The target was the ATP synthase epsilon chain from Planctomycetota.

Target sequence: MAESKNTFKCTIISPSGKLFDALAVNVNFIAHDGSVGVMAHHMPMLCELGIGIMEIQLPHSDIGESQKKYALIDGGFALIHSNMVNIIANDAVSGWDLKKEKFEILIDSNNKKIKELPESSGIRLRLIKKNTLLQKLLASS

Starting nanobody, numbered sequentially rather than by an antibody scheme: QVQLVETGGGLVQPGGSLRLSCTASGFTLGDRLITWYRQAPGKQRELVAVIFEPYGLTNYTDSVRGRFTISRDNTKNMVYLQMNSLKPEDTAVYYCNVFGNDSWGQGTQVTVSS

Every structure and every effect on binding described here came from computation, not from experiment.

The first variant, V50L+F52Y, altered the binder's CDR2, where V50 lay against target L46 and F77, and F52 against target L79 and H81. It was a far poorer predicted binder than the starting sequence, which remained the parent. No reliable complex emerged. Both mutations added bulk, so a snug fit against the target's strands may have left too little room.

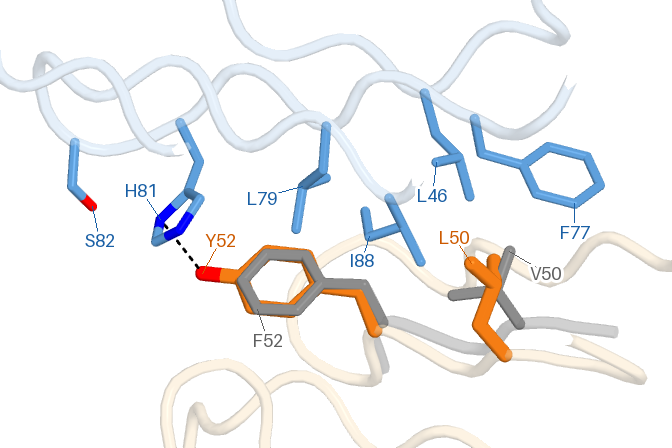
V50L and F52Y near target L46, F77, L79 and H81, with old side chains in gray, new ones in orange and target residues in blue. Throughout, dashed lines are the polar contacts of just the one model drawn; a bond that most other predictions lack is treated as absent in the text.

L29D+R32D changed CDR1 residues that had no persistent contact with the target. This variant was a better predicted binder and became the parent sequence. Neither aspartate engaged the target, although the binder's framework W104 now rested on target P15. An indirect effect of charge or loop shape was possible, but the contacts offered no clear explanation.

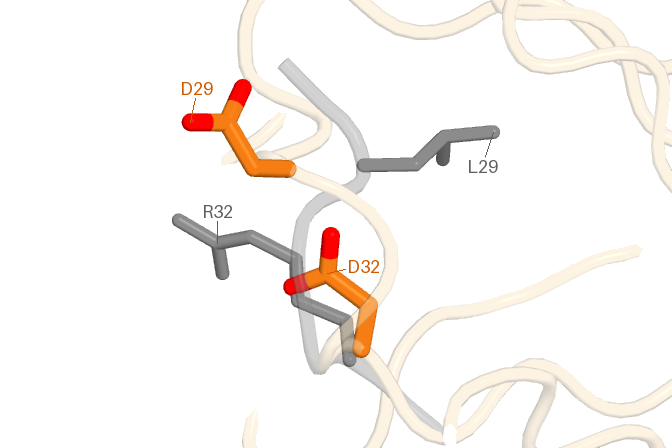
L29D and R32D, with the earlier binder superimposed on the variant's pose and no target residue near enough to show.

L33R+F52E+F99D involved all three CDRs. Binder L33 had touched target L79 and I88, F52 had met L79 and H81, and F99 had covered T11, I13, N86 and I88. The result was a much poorer predicted binder, with no dependable pose. Charged groups are costly to strip of water, and this largely nonpolar surface probably offered little in return.

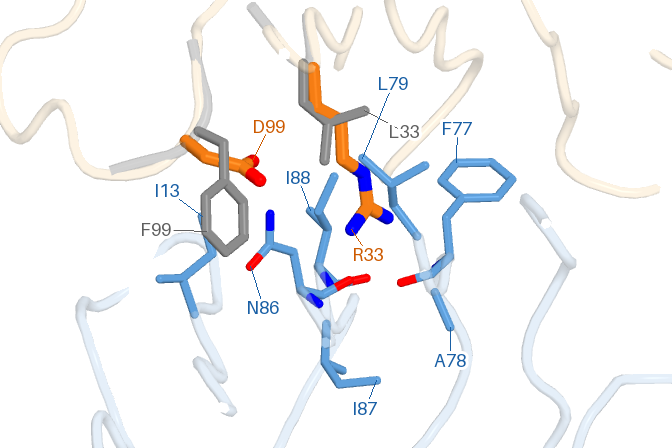
L33R and F99D, superimposed on the earlier design's pose, near target I13, L79, N86 and I88.

In L33N+N59W+G100W, the binder's L33 was replaced again, along with G100, which grazed target I13, and N59, which lay against target L46 and F77 and hydrogen-bonded to the L46 backbone. This combination made a far poorer predicted binder that could not be placed with confidence. Lost nonpolar contact, loss of the asparagine's hydrogen bond and crowding by the tryptophans were all plausible causes.

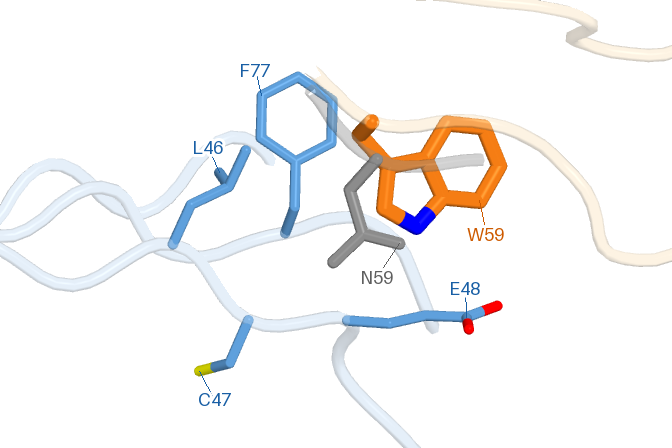
N59W beside target L46, C47, E48 and F77.

Next came L33V+L57M+N101P. In the parent sequence, L33 contacted target L79 and I88, L57 in CDR2 reached only target L46, and N101 in CDR3 had no lasting partner. A better predicted binder resulted, and all three mutations were carried forward. M57 stretched along target P44, M45 and L46, V33 kept L79 alone, and P101 brushed I13, while the binder's R45 left target P15. Methionine's long, flexible chain may have followed the surface better, though its share of the gain was not isolated.

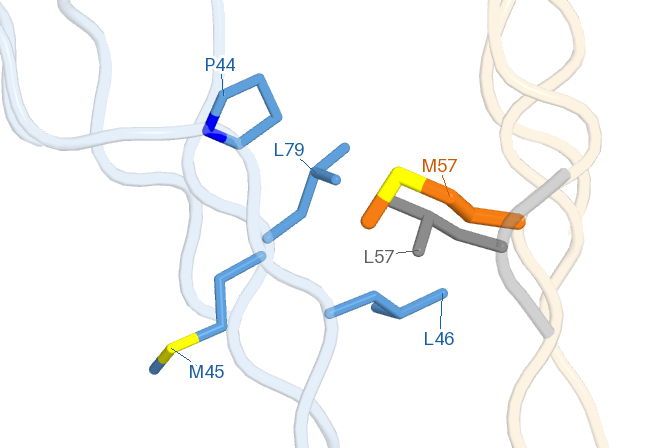
L57M beside target P44, M45, L46 and L79.

F52N+N59V exchanged the ring lying on target L79 and H81 for an amide, and the amide bonded to the target's L46 backbone for a nonpolar branch. The variant was a much poorer predicted binder. N52 preserved the ring's contacts and hydrogen-bonded to H81, but V59, though still against L46 and F77, could not bond to the backbone. Neighbors also rearranged, with binder L47 losing its packing against target A89 and N90. The new polar bond apparently did not repay these losses.

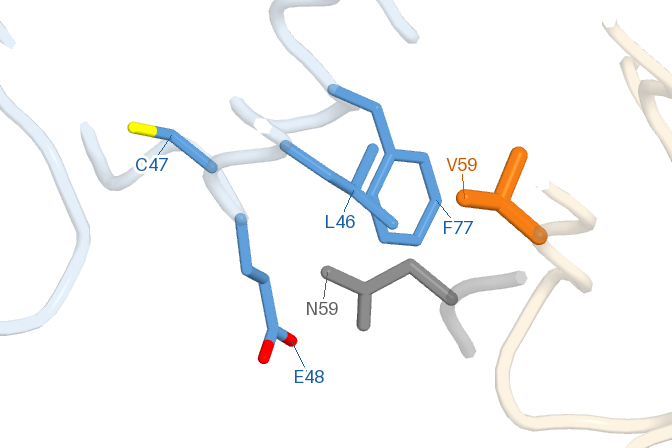
N59V near target L46, C47, E48 and F77.

F52L+N59Q+P101S made milder substitutions at the same CDR2 sites, facing target L79 and H81 and target L46 and F77, and replaced the proline that skimmed target I13. It was a poorer predicted binder than the parent sequence. L52 retained only H81, Q59 packed without the backbone hydrogen bond, and S101 made no stable contact. Binder Y37 and W104 also came away from target P15. Glutamine's extra carbon may have put its amide out of register, suggesting that length mattered as well as chemistry.

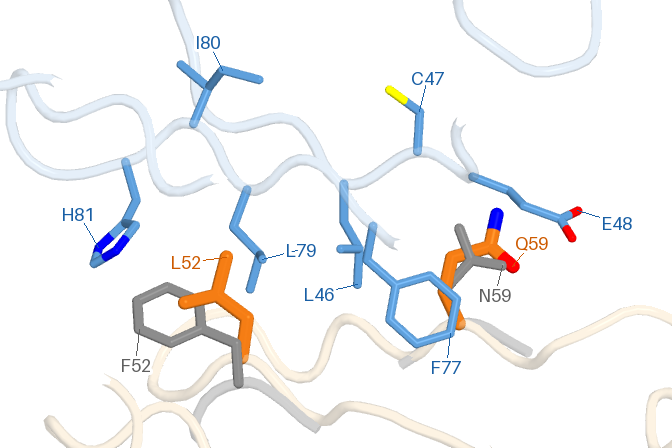
F52L and N59Q near target L46, F77, L79 and H81.

T35L+F99L concerned residues that shared target I88: T35 in CDR1 only just reached it, while F99 in CDR3 spanned it together with T11, I13 and N86. The pair gave a better predicted binder and formed the new parent sequence. L35 now sat against I88, and L99 held I13, N86 and I88 while giving up T11. The leucines may have enclosed I88 more neatly than a small polar residue and a rigid ring had.

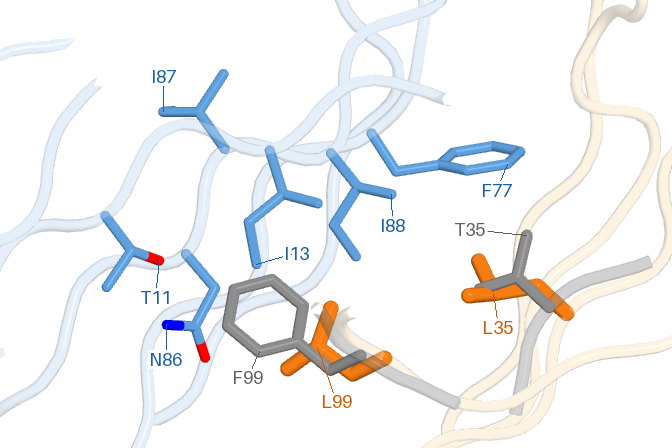
T35L and F99L near target T11, I13, N86 and I88.

M57I+L99T put β-branched residues in place of the methionine along target P44, M45 and L46 and the leucine over target I13, N86 and I88. This was a far poorer predicted binder, for which no convincing pose was found. Both replacements had shorter reach, and threonine added polarity, so nonpolar packing may have suffered at both sites.

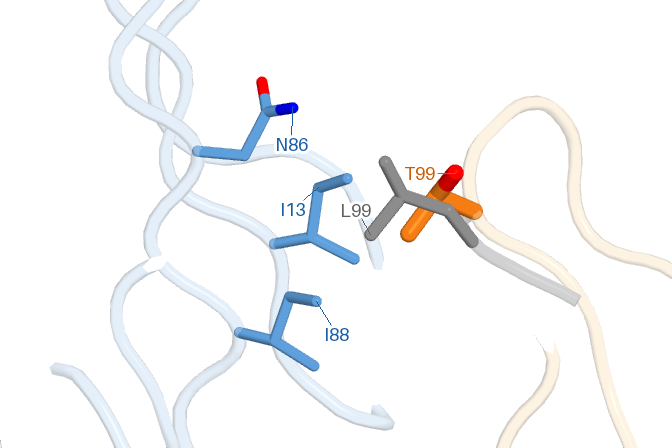
L99T near target I13, N86 and I88.

V50Y+L99F introduced rings where binder V50 met target L46 and F77 and binder L99 met target I13, N86 and I88. The variant proved a much poorer predicted binder, and its placement was uncertain. Since phenylalanine at 99 had been accommodated in earlier parents, crowding by Y50 was a likely cause, although F99 now also had L35 to contend with.

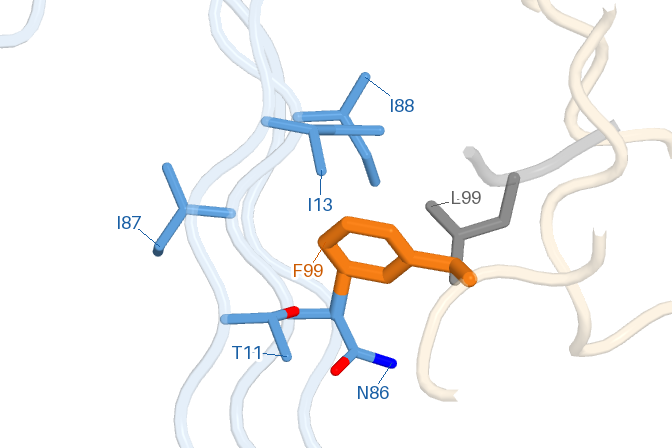
L99F near target T11, I13, N86 and I88.

L35G+L99N replaced both binder leucines on target I88, the latter also in contact with I13 and N86. The outcome was a far poorer predicted binder. G35 had no regular partner, and N99 merely grazed I13. Binder V33, T61 and P101 picked up contacts with target I88, F77 and I13, respectively, while binder D62 lost its backbone hydrogen bond with target E48. These adjustments seemingly could not make up for the missing hydrophobic cover.

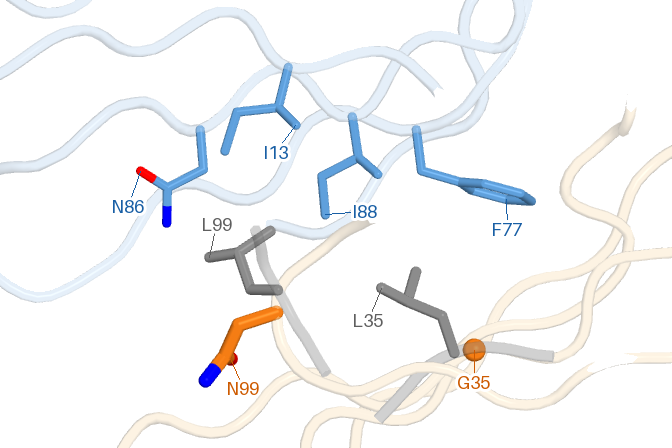
L35G and L99N near target I13, F77, N86 and I88.

V33F+L99F enlarged the binder's valine on target L79 and its leucine on target I13, N86 and I88. Compared with the parent sequence, it was a much poorer predicted binder. F33 still touched only L79, and F99 kept N86 but lost both isoleucines. The added bulk yielded less contact, perhaps because the rings could not settle into the available space together.

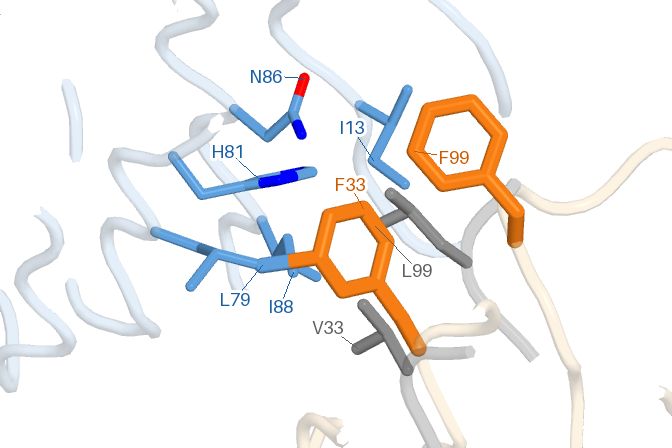
V33F and L99F near target I13, L79, N86 and I88.

V50F+F52Y returned to the CDR2 residues lying on target L46 and F77 and on target L79 and H81. It made a far poorer predicted binder. F50 additionally reached I88, and Y52 hydrogen-bonded to H81 and S82, but the pose shifted. Binder L47 lost its backbone hydrogen bond with target N90, and binder N59 lost both its bond and its packing with target L46. The larger residues probably won local contacts by pushing the nanobody off its other anchors.

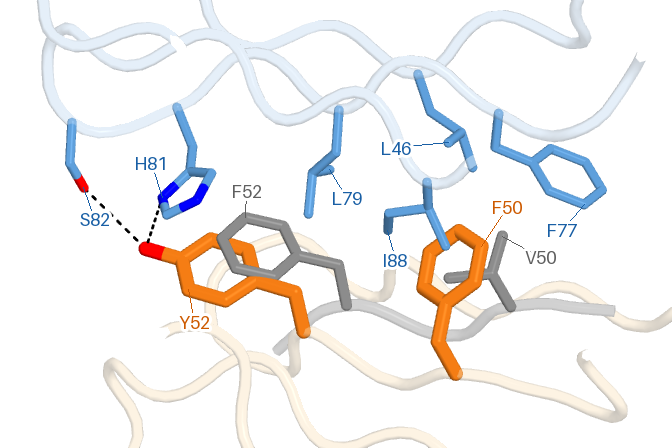
V50F and F52Y near target L46, F77, L79, H81, S82 and I88.

M57L+L99F restored the starting residues where M57 contacted target P44, M45 and L46 and L99 contacted target I13, N86 and I88. The double reversion was a much poorer predicted binder. L57 reached only L46, whereas F99 kept the leucine's partners and regained T11. The lost reach at 57 may have been responsible, or F99 may have fitted badly alongside L35, though its contacts did not reveal a penalty.

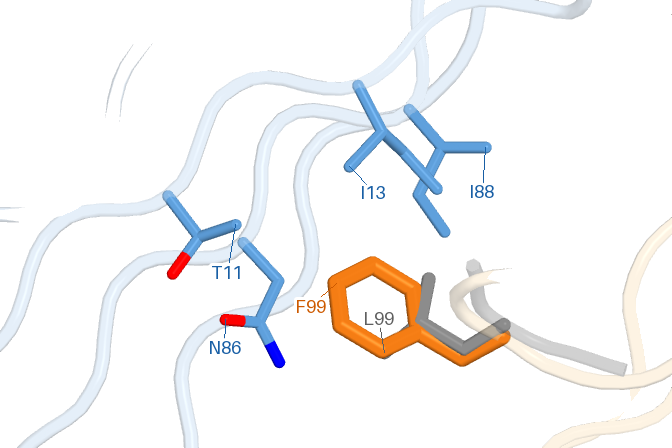
L99F beside target T11, I13, N86 and I88.

V33N+Y55L changed the binder's valine on target L79 and the CDR2 tyrosine on target P44. The variant was a far poorer predicted binder than the parent sequence. N33 made only glancing contact with L79, while L55 stayed on P44. An amide was probably a poor partner for leucine, and the favorable stacking of an aromatic ring on proline may also have been missed.

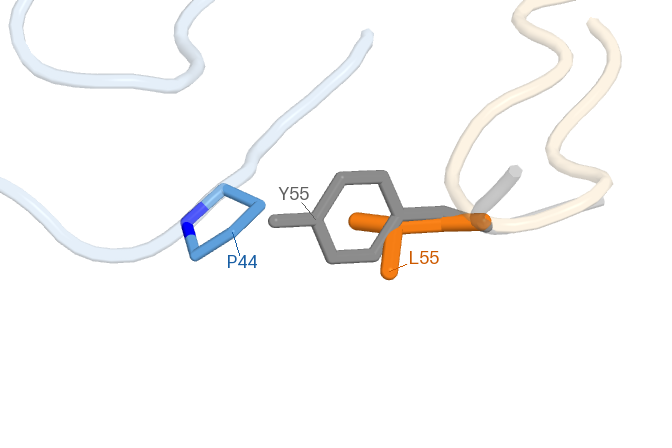
Y55L beside target P44.

The best design overall was thus the parent sequence formed by T35L+F99L, carrying L29D+R32D+L33V+T35L+L57M+F99L+N101P. It was a far better predicted binder than the start, with a confidently modelled interface.

Final sequence: QVQLVETGGGLVQPGGSLRLSCTASGFTDGDDVILWYRQAPGKQRELVAVIFEPYGMTNYTDSVRGRFTISRDNTKNMVYLQMNSLKPEDTAVYYCNVLGPDSWGQGTQVTVSS

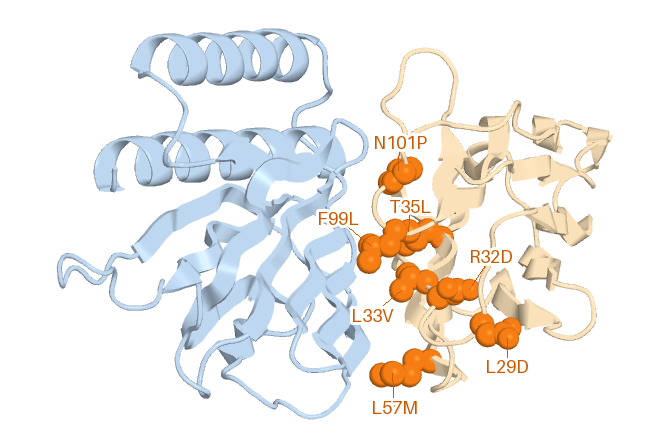
The whole final complex, with the target in pale blue, the binder in pale orange and side chains that differ from the start as orange spheres.

Because mutations always came in groups, the preferences at single positions remained inferences. The predictions favored close-fitting nonpolar side chains over the target's strands: binder L35 and L99 around target I88 and I13, a compact V33 on target L79, a small V50 against target L46 and F77, and F52 across target L79 and H81. Along target P44 to L46, they favored the reach of binder M57, with the ring of Y55 on P44.

The binder's framework also contributed, with L47 against target G76, F77, I88 and N90, and W104 on target P15. Polar anchors completed the modelled interface: binder N59 bonded to the target's L46 backbone, binder L47 made a backbone hydrogen bond with target N90, and target E48 formed a salt bridge with binder R65 and a backbone hydrogen bond with binder D62, despite the latter's like charge.

The predictions disfavored variants with charged or polar residues at binder positions 33, 52 and 99, extra bulk at 50, a ring at 33 or at 99 alongside L35, or a replacement for N59. New contacts appeared to be worth little when they came at the cost of the existing packing and backbone hydrogen bonds.